Scientist: The target is a thioesterase superfamily protein from Alphaproteobacteria. Its site spans a helix and nearby strands and loops, and the design is a helical minibinder of 89 residues.

Target sequence: MQAIGAQRSEARFLEVVLPEQANHYGTLYGANALHIMGKAAFICATRHARCAVVMAKAETIEFVRPIRIGSIIDIRARIVEQGRSSMTVVVDILPDNPDAPEATPSVTGRFMMVAVDDDGAPMLIPPTVSLYREDIRS

Starting binder: GFWKLIRQYDNGEISYEEFRERMKALARKTLRENKGITDEEFIRRVLEKLDRLLEAYREQGEDARADLAYLMYVIQYGNKEEIEAALNS

Predicted structure:
């Protein structure tokens, strides 16, 4: 999975759907789509929180249309809501079609990611480190 | 756990070689004992991927951290199918 975006609350990846990821009909297997989206949600949340995270739940998963073997897919994850220890990440898998940049997702899902300590218990998401004070000190 | 080892390595408390060996040992134990996986070729493939990600983490630091964290997460919380999917990415 290759990251394209650099923004803290977002992650973006371009991938090619490989034959081993497909079902008998030549389309991206649903379980593999979920793995792709779960990984994207995990990476997005991990970069944002800078601590251990776990997936608490996946919900509102919609497979809108099939994704064929050999397709290039644009995987976009973004944090849309944040609690004390939780982050709601929306992941969209879109066709990589420069002629239709407003295309709707082929697959979309919402994932609740939770920051956890060494014992797996929820912990507060650490605050963003201020670069202003570090610049002054160096 | 895995994150404790990452912190110890990041803080200079253990060497890369010790970090690498402890991470691989923890992963092997988790796969065999917690997941009940007996497929030694599968375990070898997981440890090889882990080894590559550990090397990437040493070389690239935070840029490679999320990929390492993801493999650790699926080893700890995922089933065999989920772990195998992580090997292919």
């Amino acid at each position: 999975m290759q990251a394209i975006g650099a923004q803290r609350s977002e992650a973006r990846f371009l991938e090619v759907v490989l034959p081993e990821q497909a079902n008998h009909y030549g389309t991206l297997y649903g379980a593999n789509a979920l793995h792709i989206m779960g990984k994207a949600a995990f990476i997005c949340a991990t970069r944002h929180a800078r601590c251990a995270v776990v997936m608490a739940k996946a919900e509102t998963i919609e497979f809108v249309r099939p994704i064929r073997i050999g397709s290039i897919i644009d995987i976009r994850a973004r944090i849309v809501e944040q609690g004390r220890s939780s982050m709601t990440v929306v992941v969209d898998i879109l066709p990589d079609n420069p002629d239709a940049p407003e295309a709707t997702p082929s697959v979309t899902g919402r994932f609740m990611m939770v920051a956890v300590d060494d014992d797996g218990a929820p912990m507060l998401i650490p605050p963003t480190v201020s670069l202003y004070r570090e610049d002054i000190r160096s | 756990g895995f994150w404790k080892l990452i912190r110890q390595y990041d803080n200079g408390e253990i060497s890369y070689e010790e970090f690498r060996e402890r991470m691989k040992a923890l992963a092997r134990k988790t796969l065999r004992e917690n997941k009940g996986i007996t497929d030694e070729e599968f375990i070898r493939r997981v440890l090889e991927k882990l080894d590559r990600l550990l090397e990437a983490y040493r070389e690239q630091g935070e840029d490679a951290r999320a990929d390492l964290a993801y493999l650790m997460y699926v080893i700890q919380y995922g089933n065999k199918e989920e772990i195998e999917a992580a090997l292919n990415s």

Colleague: All the structures and changes in binding here are computed predictions, not measurements. Each step is made on the best design so far, the baseline, and compared with it.

Scientist: What happens with R7E in the binder's first helix and S89F at its C-terminus?

Colleague: The pair ranks lower and is dropped. Binder Arg7 forms a salt bridge with target Asp118, and binder Ser89 hydrogen-bonds to target Lys39. Glutamate could repel the aspartate, and phenylalanine has no hydroxyl to offer the lysine. The variant cannot be placed reliably, so both explanations are inferences.

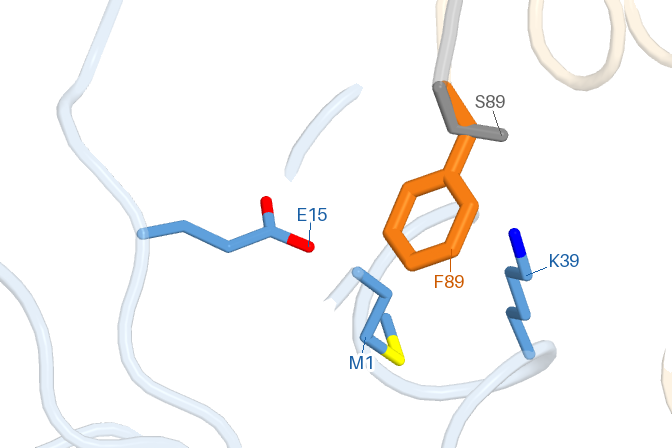
S89F is shown with the variant laid onto the earlier design's pose, the old side chain in gray, the new in orange, and target Met1, Glu15 and Lys39 in blue. Each close-up shows one of several predicted models, with close polar atoms joined by dashes; some don't hold up in repeat predictions, and the text doesn't count them.

Scientist: What about E62M and Y70F, both in helix 4?

Colleague: They are predicted to be harmful together. In the baseline, Glu62 pairs with target Arg50, while Tyr70 rests against target Lys39 and Phe42. The substitutions remove a charge and a hydroxyl, leaving no dependable binding arrangement. Either loss could be responsible.

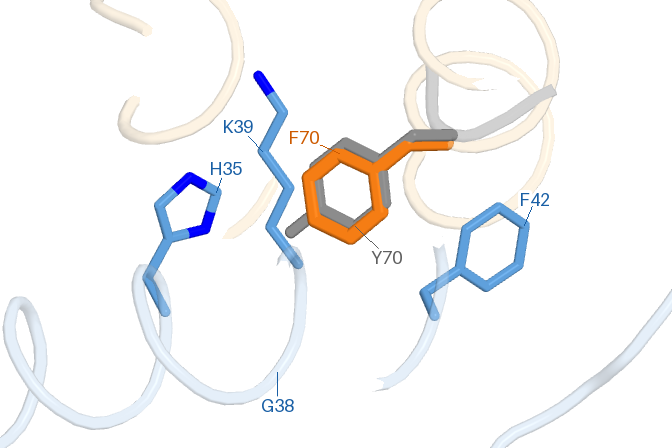
Y70F is shown with target His35, Gly38, Lys39 and Phe42.

Scientist: How does R7K fare alone?

Colleague: It is predicted to be harmless, ranking about level, so the baseline stays. Lysine keeps the positive charge but loses the salt bridge to target Asp118 and finds no lasting partner. That suggests this bridge contributes little.

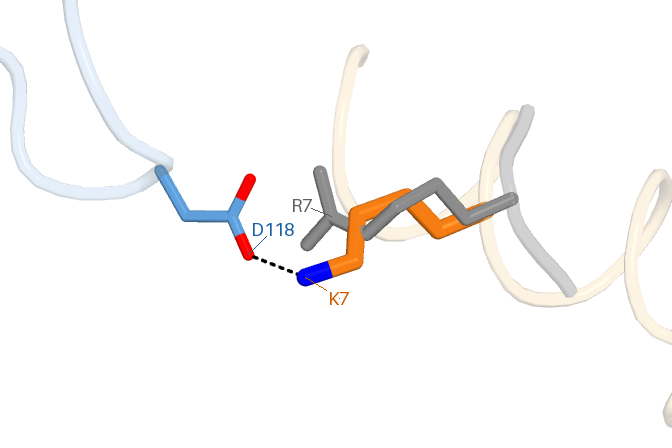
R7K is shown with target Asp118.

Scientist: And Y73M, further along helix 4?

Colleague: That ranks lower. Binder Tyr73 lies against target Phe42 and Val54 and hydrogen-bonds to the backbone of target Met55. With methionine, the binder's placement becomes uncertain. A flexible hydrophobic chain probably cannot replace a flat ring that also holds a hydroxyl against the strand.

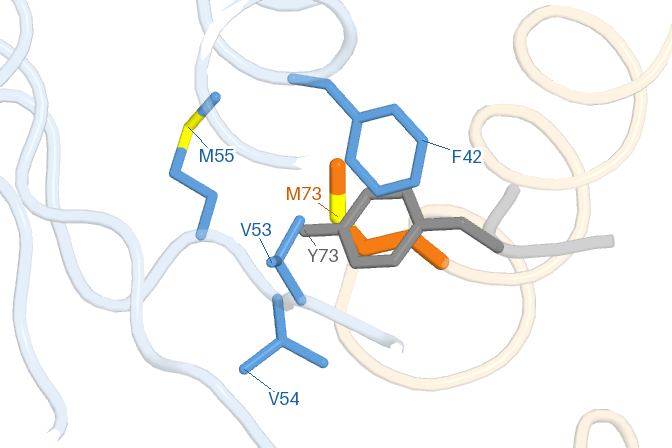
Y73M is shown with target Phe42, Val53, Val54 and Met55.

Scientist: What does L26R do in helix 2?

Colleague: It ranks higher and becomes the baseline. Neither leucine nor arginine makes sustained contact with the target, though binder Ala66 gains packing against target Thr46. The effect may be indirect, and the contacts do not explain how it arises.

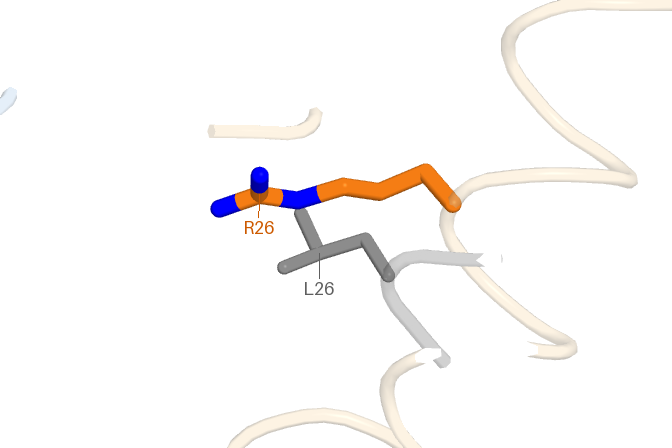
L26R is shown with no target residue close enough to draw.

Scientist: With Arg26 in place, what about Y70F by itself?

Colleague: It ranks far lower. Binder Tyr70 sits against target Lys39 and Phe42, whereas the phenylalanine variant has no trustworthy placement. Only the hydroxyl is removed, so it appears important, perhaps because a polar tip suits the lysine's surroundings. No specific hydrogen bond to the target accounts for it, though.

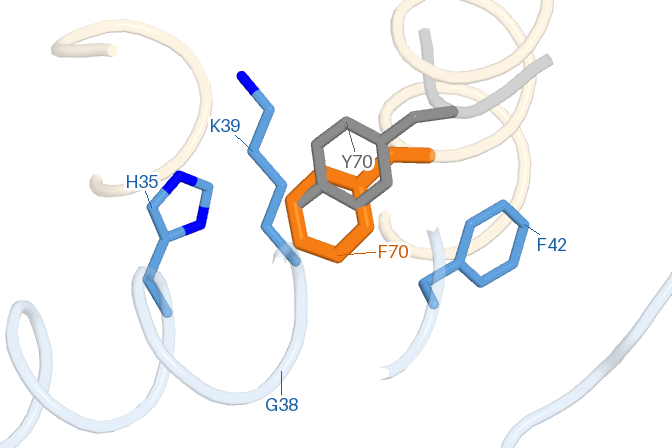
Y70F is shown beside target His35, Gly38, Lys39 and Phe42.

Scientist: The next step combines D67E in helix 4 with K80R in helix 5. How does it compare?

Colleague: The pair is predicted to be helpful, and both are carried forward. Binder Asp67 only grazes target Lys39 and Ile43, while glutamate, one methylene longer, settles against that isoleucine. Binder position 80 has no persistent target contact either way. Extra reach is a plausible reason, but neither substitution is tested alone.

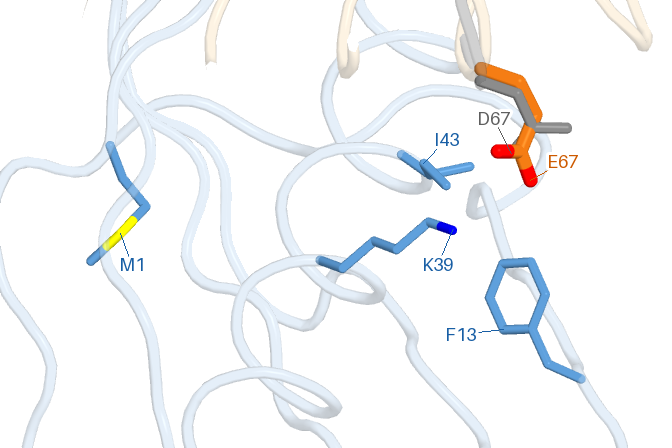
D67E is shown with target Met1, Phe13, Lys39 and Ile43.

Scientist: What comes of G1R at the N-terminus together with Y73R?

Colleague: The design ranks lower. Unlike glycine, binder Arg1 reaches target Asp118, touching it and hydrogen-bonding to its backbone, and binder Asp63 gains a salt bridge with target Arg8. However, binder Arg73 keeps target Phe42 while losing Val54, and binder Glu67 comes off target Ile43. The new polar contacts seem not to repay the lost hydrophobic packing.

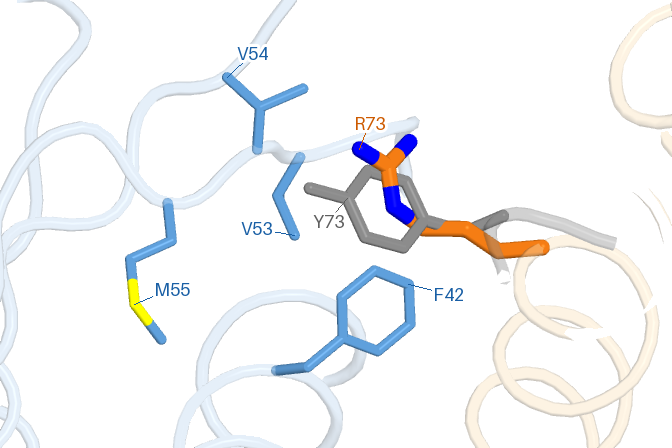
Y73R is shown with target Phe42, Val53, Val54 and Met55.

Scientist: And R7S with E82V in helix 5?

Colleague: That combination is predicted to be harmful. Serine gives up the bridge to target Asp118, and valine, like the glutamate before it, merely brushes target His35. Binder Ala85 gains contact with that histidine. Since R7K loses the same bridge harmlessly, these contacts leave the decline unexplained. Serine and valine both favor helices less than the residues they replace, which might contribute.

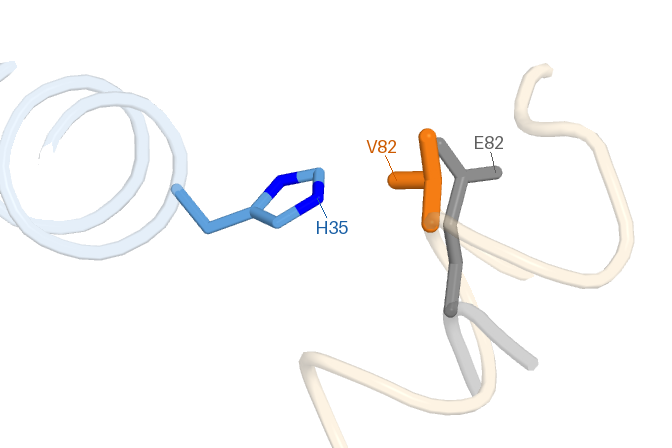
E82V is shown with target His35.

Scientist: How about R7N and E62Q?

Colleague: Together they rank far lower. The neutral amides make no steady contacts, so binder position 7 loses its bridge to target Asp118 and position 62 its bridge to target Arg50. Binder Ala69 gains packing on target Phe42, and binder Arg65 no longer crowds the like charge of target Arg50, but that does not compensate. An acid facing that arginine may matter, although E62Q is not isolated.

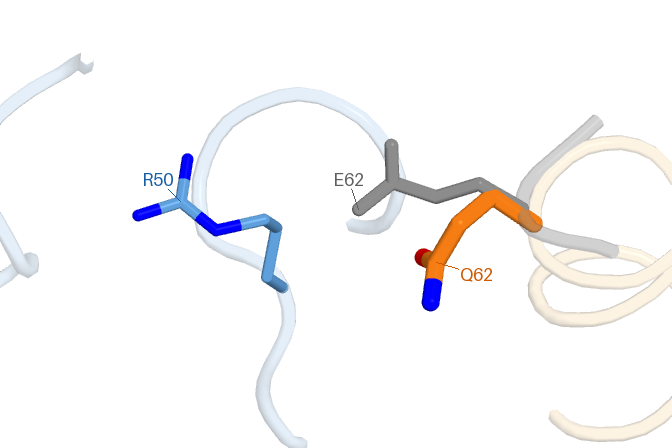
E62Q is shown with target Arg50.

Scientist: What if Y70W comes with Y73A?

Colleague: The result ranks lower. Binder Trp70 keeps target Lys39 and Phe42 and adds His35, and binder Glu67 also reaches that lysine. Binder Ala73 still touches target Phe42 but falls short of Val54. A larger ring at one position apparently does not make up for a missing ring at the other, and either change could carry a cost.

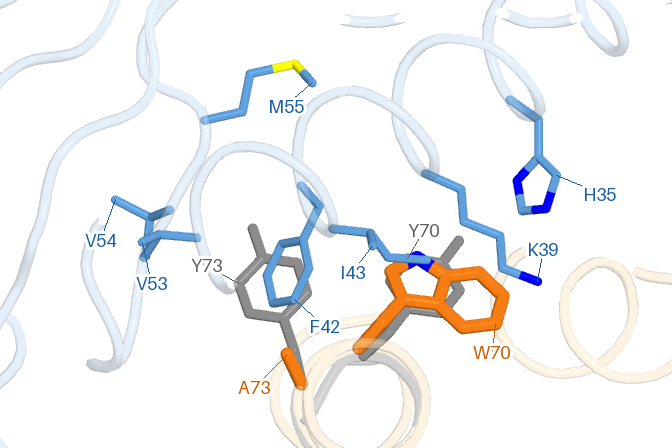
Y70W and Y73A are shown with target residues including His35, Lys39, Phe42 and Val54.

Scientist: What is the prediction for W3Y in helix 1 with R65D in helix 4?

Colleague: They are predicted to be very harmful. Binder Trp3 covers target Thr46, Arg50, Cys51 and Ala52, and the smaller tyrosine loses the alanine. Binder Asp65 replaces a like-charge encounter with salt bridges to target Arg47 and Arg50, which looks attractive locally. But the binder adopts a different pose, so those bridges may come at the expense of the overall fit. The blame cannot be divided.

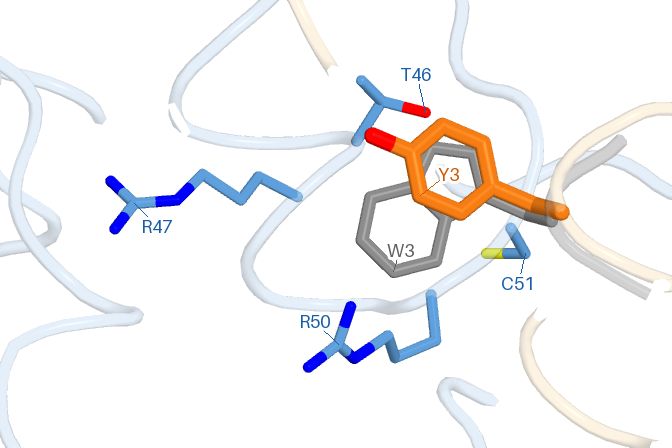
W3Y is shown with the old binder laid onto the new pose, beside target Thr46, Arg47, Arg50 and Cys51.

Scientist: And R65V with E82V?

Colleague: This step ranks lower. Binder Val65 leans on target Arg50 without the charge conflict, while binder Val82 loses even the faint contact with target His35. The binder shifts, its Ala69 gaining target Phe42 and its Glu67 losing target Ile43. Any benefit from removing the repulsion may be offset by that shift or by placing branched valines in helices.

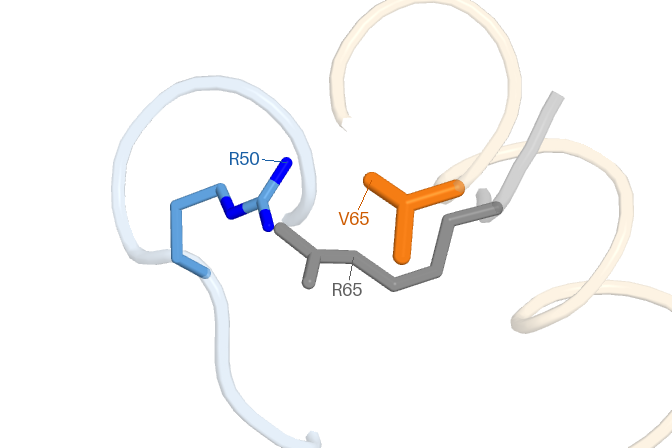
R65V is shown with target Arg50.

Scientist: What does Y70W do on its own?

Colleague: It is predicted to be harmful. Tryptophan contacts target Lys39 and Phe42 just as tyrosine does, and binder Ala69 gains that phenylalanine too, so the contacts do not explain the drop. Taken with Y70F, it suggests that the position needs tyrosine's particular shape and hydroxyl.

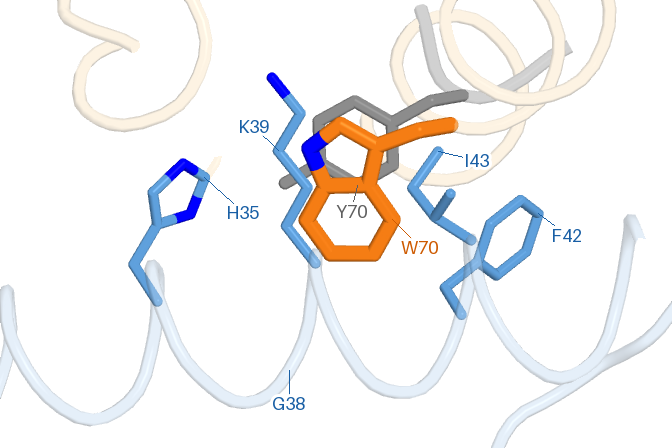
Y70W is shown with target His35, Gly38, Lys39, Phe42 and Ile43.

Scientist: How does the charge reversal E82K turn out?

Colleague: It ranks about the same and is not adopted. Lysine lies against target His35, which glutamate only skims. Neither the sign of the charge nor that closer contact seems to count for much here.

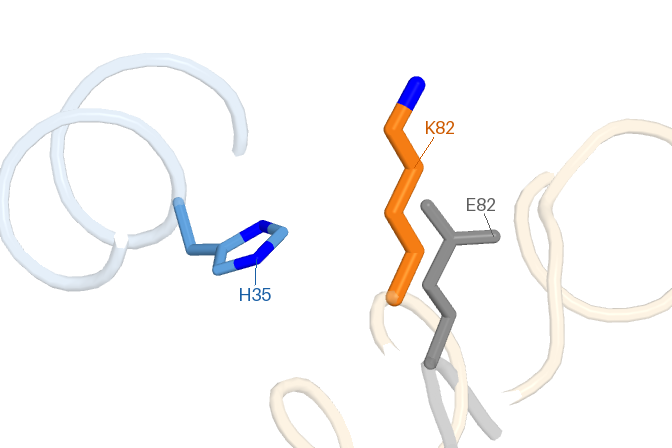
E82K is shown with target His35.

Scientist: What about R65E together with A85L in helix 5?

Colleague: The pair ranks higher, and both join the baseline. Binder Glu65 turns the like-charge approach to target Arg50 into a salt bridge, and binder Leu85 reaches target His35, where alanine has no stable contact. Binder Ala69 and Tyr77 gain packing on target Phe42 and Val54 respectively, while binder Arg7 loses its bridge to target Asp118. Better charge matching and added hydrophobic contact are both plausible causes, and this step cannot separate them.

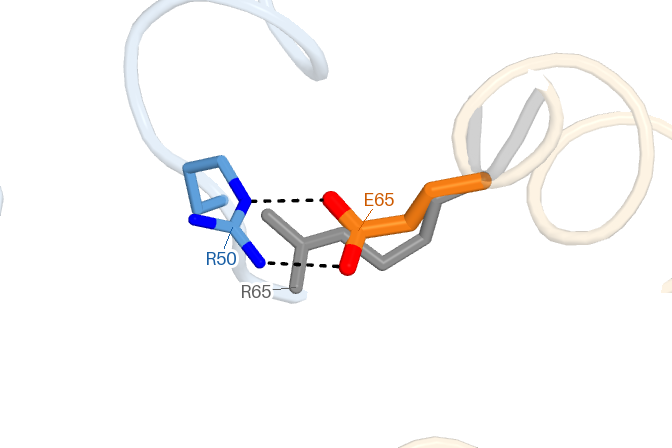
R65E is shown with target Arg50.

Scientist: And M72P, within helix 4?

Colleague: It is predicted to be helpful and is kept. Neither methionine nor proline holds a contact with the target, so the interface offers no explanation. Proline usually disrupts helices because it lacks a backbone amide hydrogen. It might adjust the helix between binder Tyr70 and Tyr73, but that is speculation.

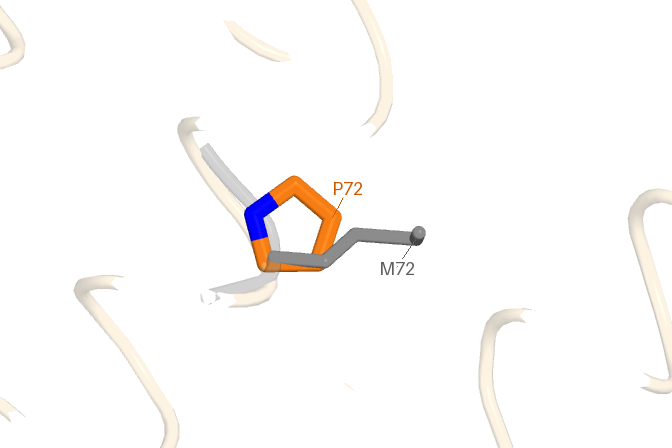
M72P is shown with no target residue close enough to draw.

Scientist: Which design comes out best overall?

Colleague: The one carrying L26R, R65E, D67E, M72P, K80R and A85L. It ranks far higher than the start, and its interface is predicted with confidence.

Final binder: GFWKLIRQYDNGEISYEEFRERMKARARKTLRENKGITDEEFIRRVLEKLDRLLEAYREQGEDAEAELAYLPYVIQYGNREEIELALNS

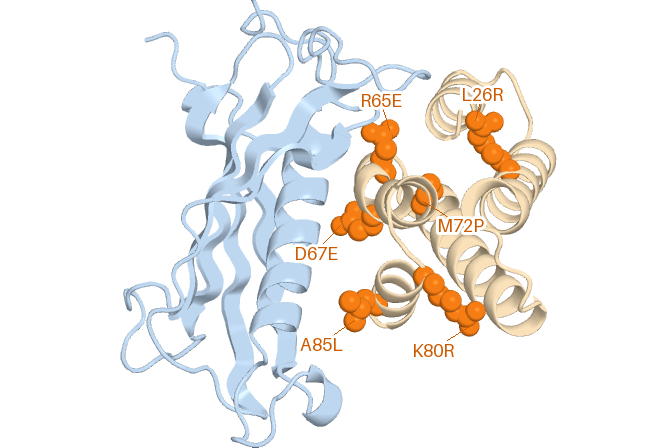
The whole final complex is shown with the target in pale blue, the binder in pale orange, and side chains that differ from the start as orange spheres.

Scientist: So what does this target want from a binder?

Colleague: The predictions favor an aromatic center around target Phe42. Binder Tyr70 lies against it and target Lys39, while binder Tyr73 spans from it to target Val54 and the backbone of Met55. Every variant replacing either tyrosine ranks lower. Beside them, the binder's small Ala66 and Ala69 fit against the target helix. Larger side chains cover the edges: binder Trp3 on target Thr46 and the Arg50 to Ala52 loop, binder Tyr77 on target Val54, and binder Leu85 on target His35.

They also favor acids facing the target's arginines. In the final model, binder Asp10, Glu62 and Glu65 pair with target Arg50, and binder Glu67 pairs with target Arg47 while resting on Ile43. Binder Ser89 keeps its hydrogen bond to target Lys39. The bridge to target Asp118 looks dispensable, and binder position 82 tolerates either charge.

The predictions argue against swapping the central tyrosines, even for another aromatic at position 70. More tentatively, since the evidence comes from paired substitutions, they discourage neutralizing binder Glu62, shrinking binder Trp3, or gaining salt bridges at the cost of the existing packing and pose.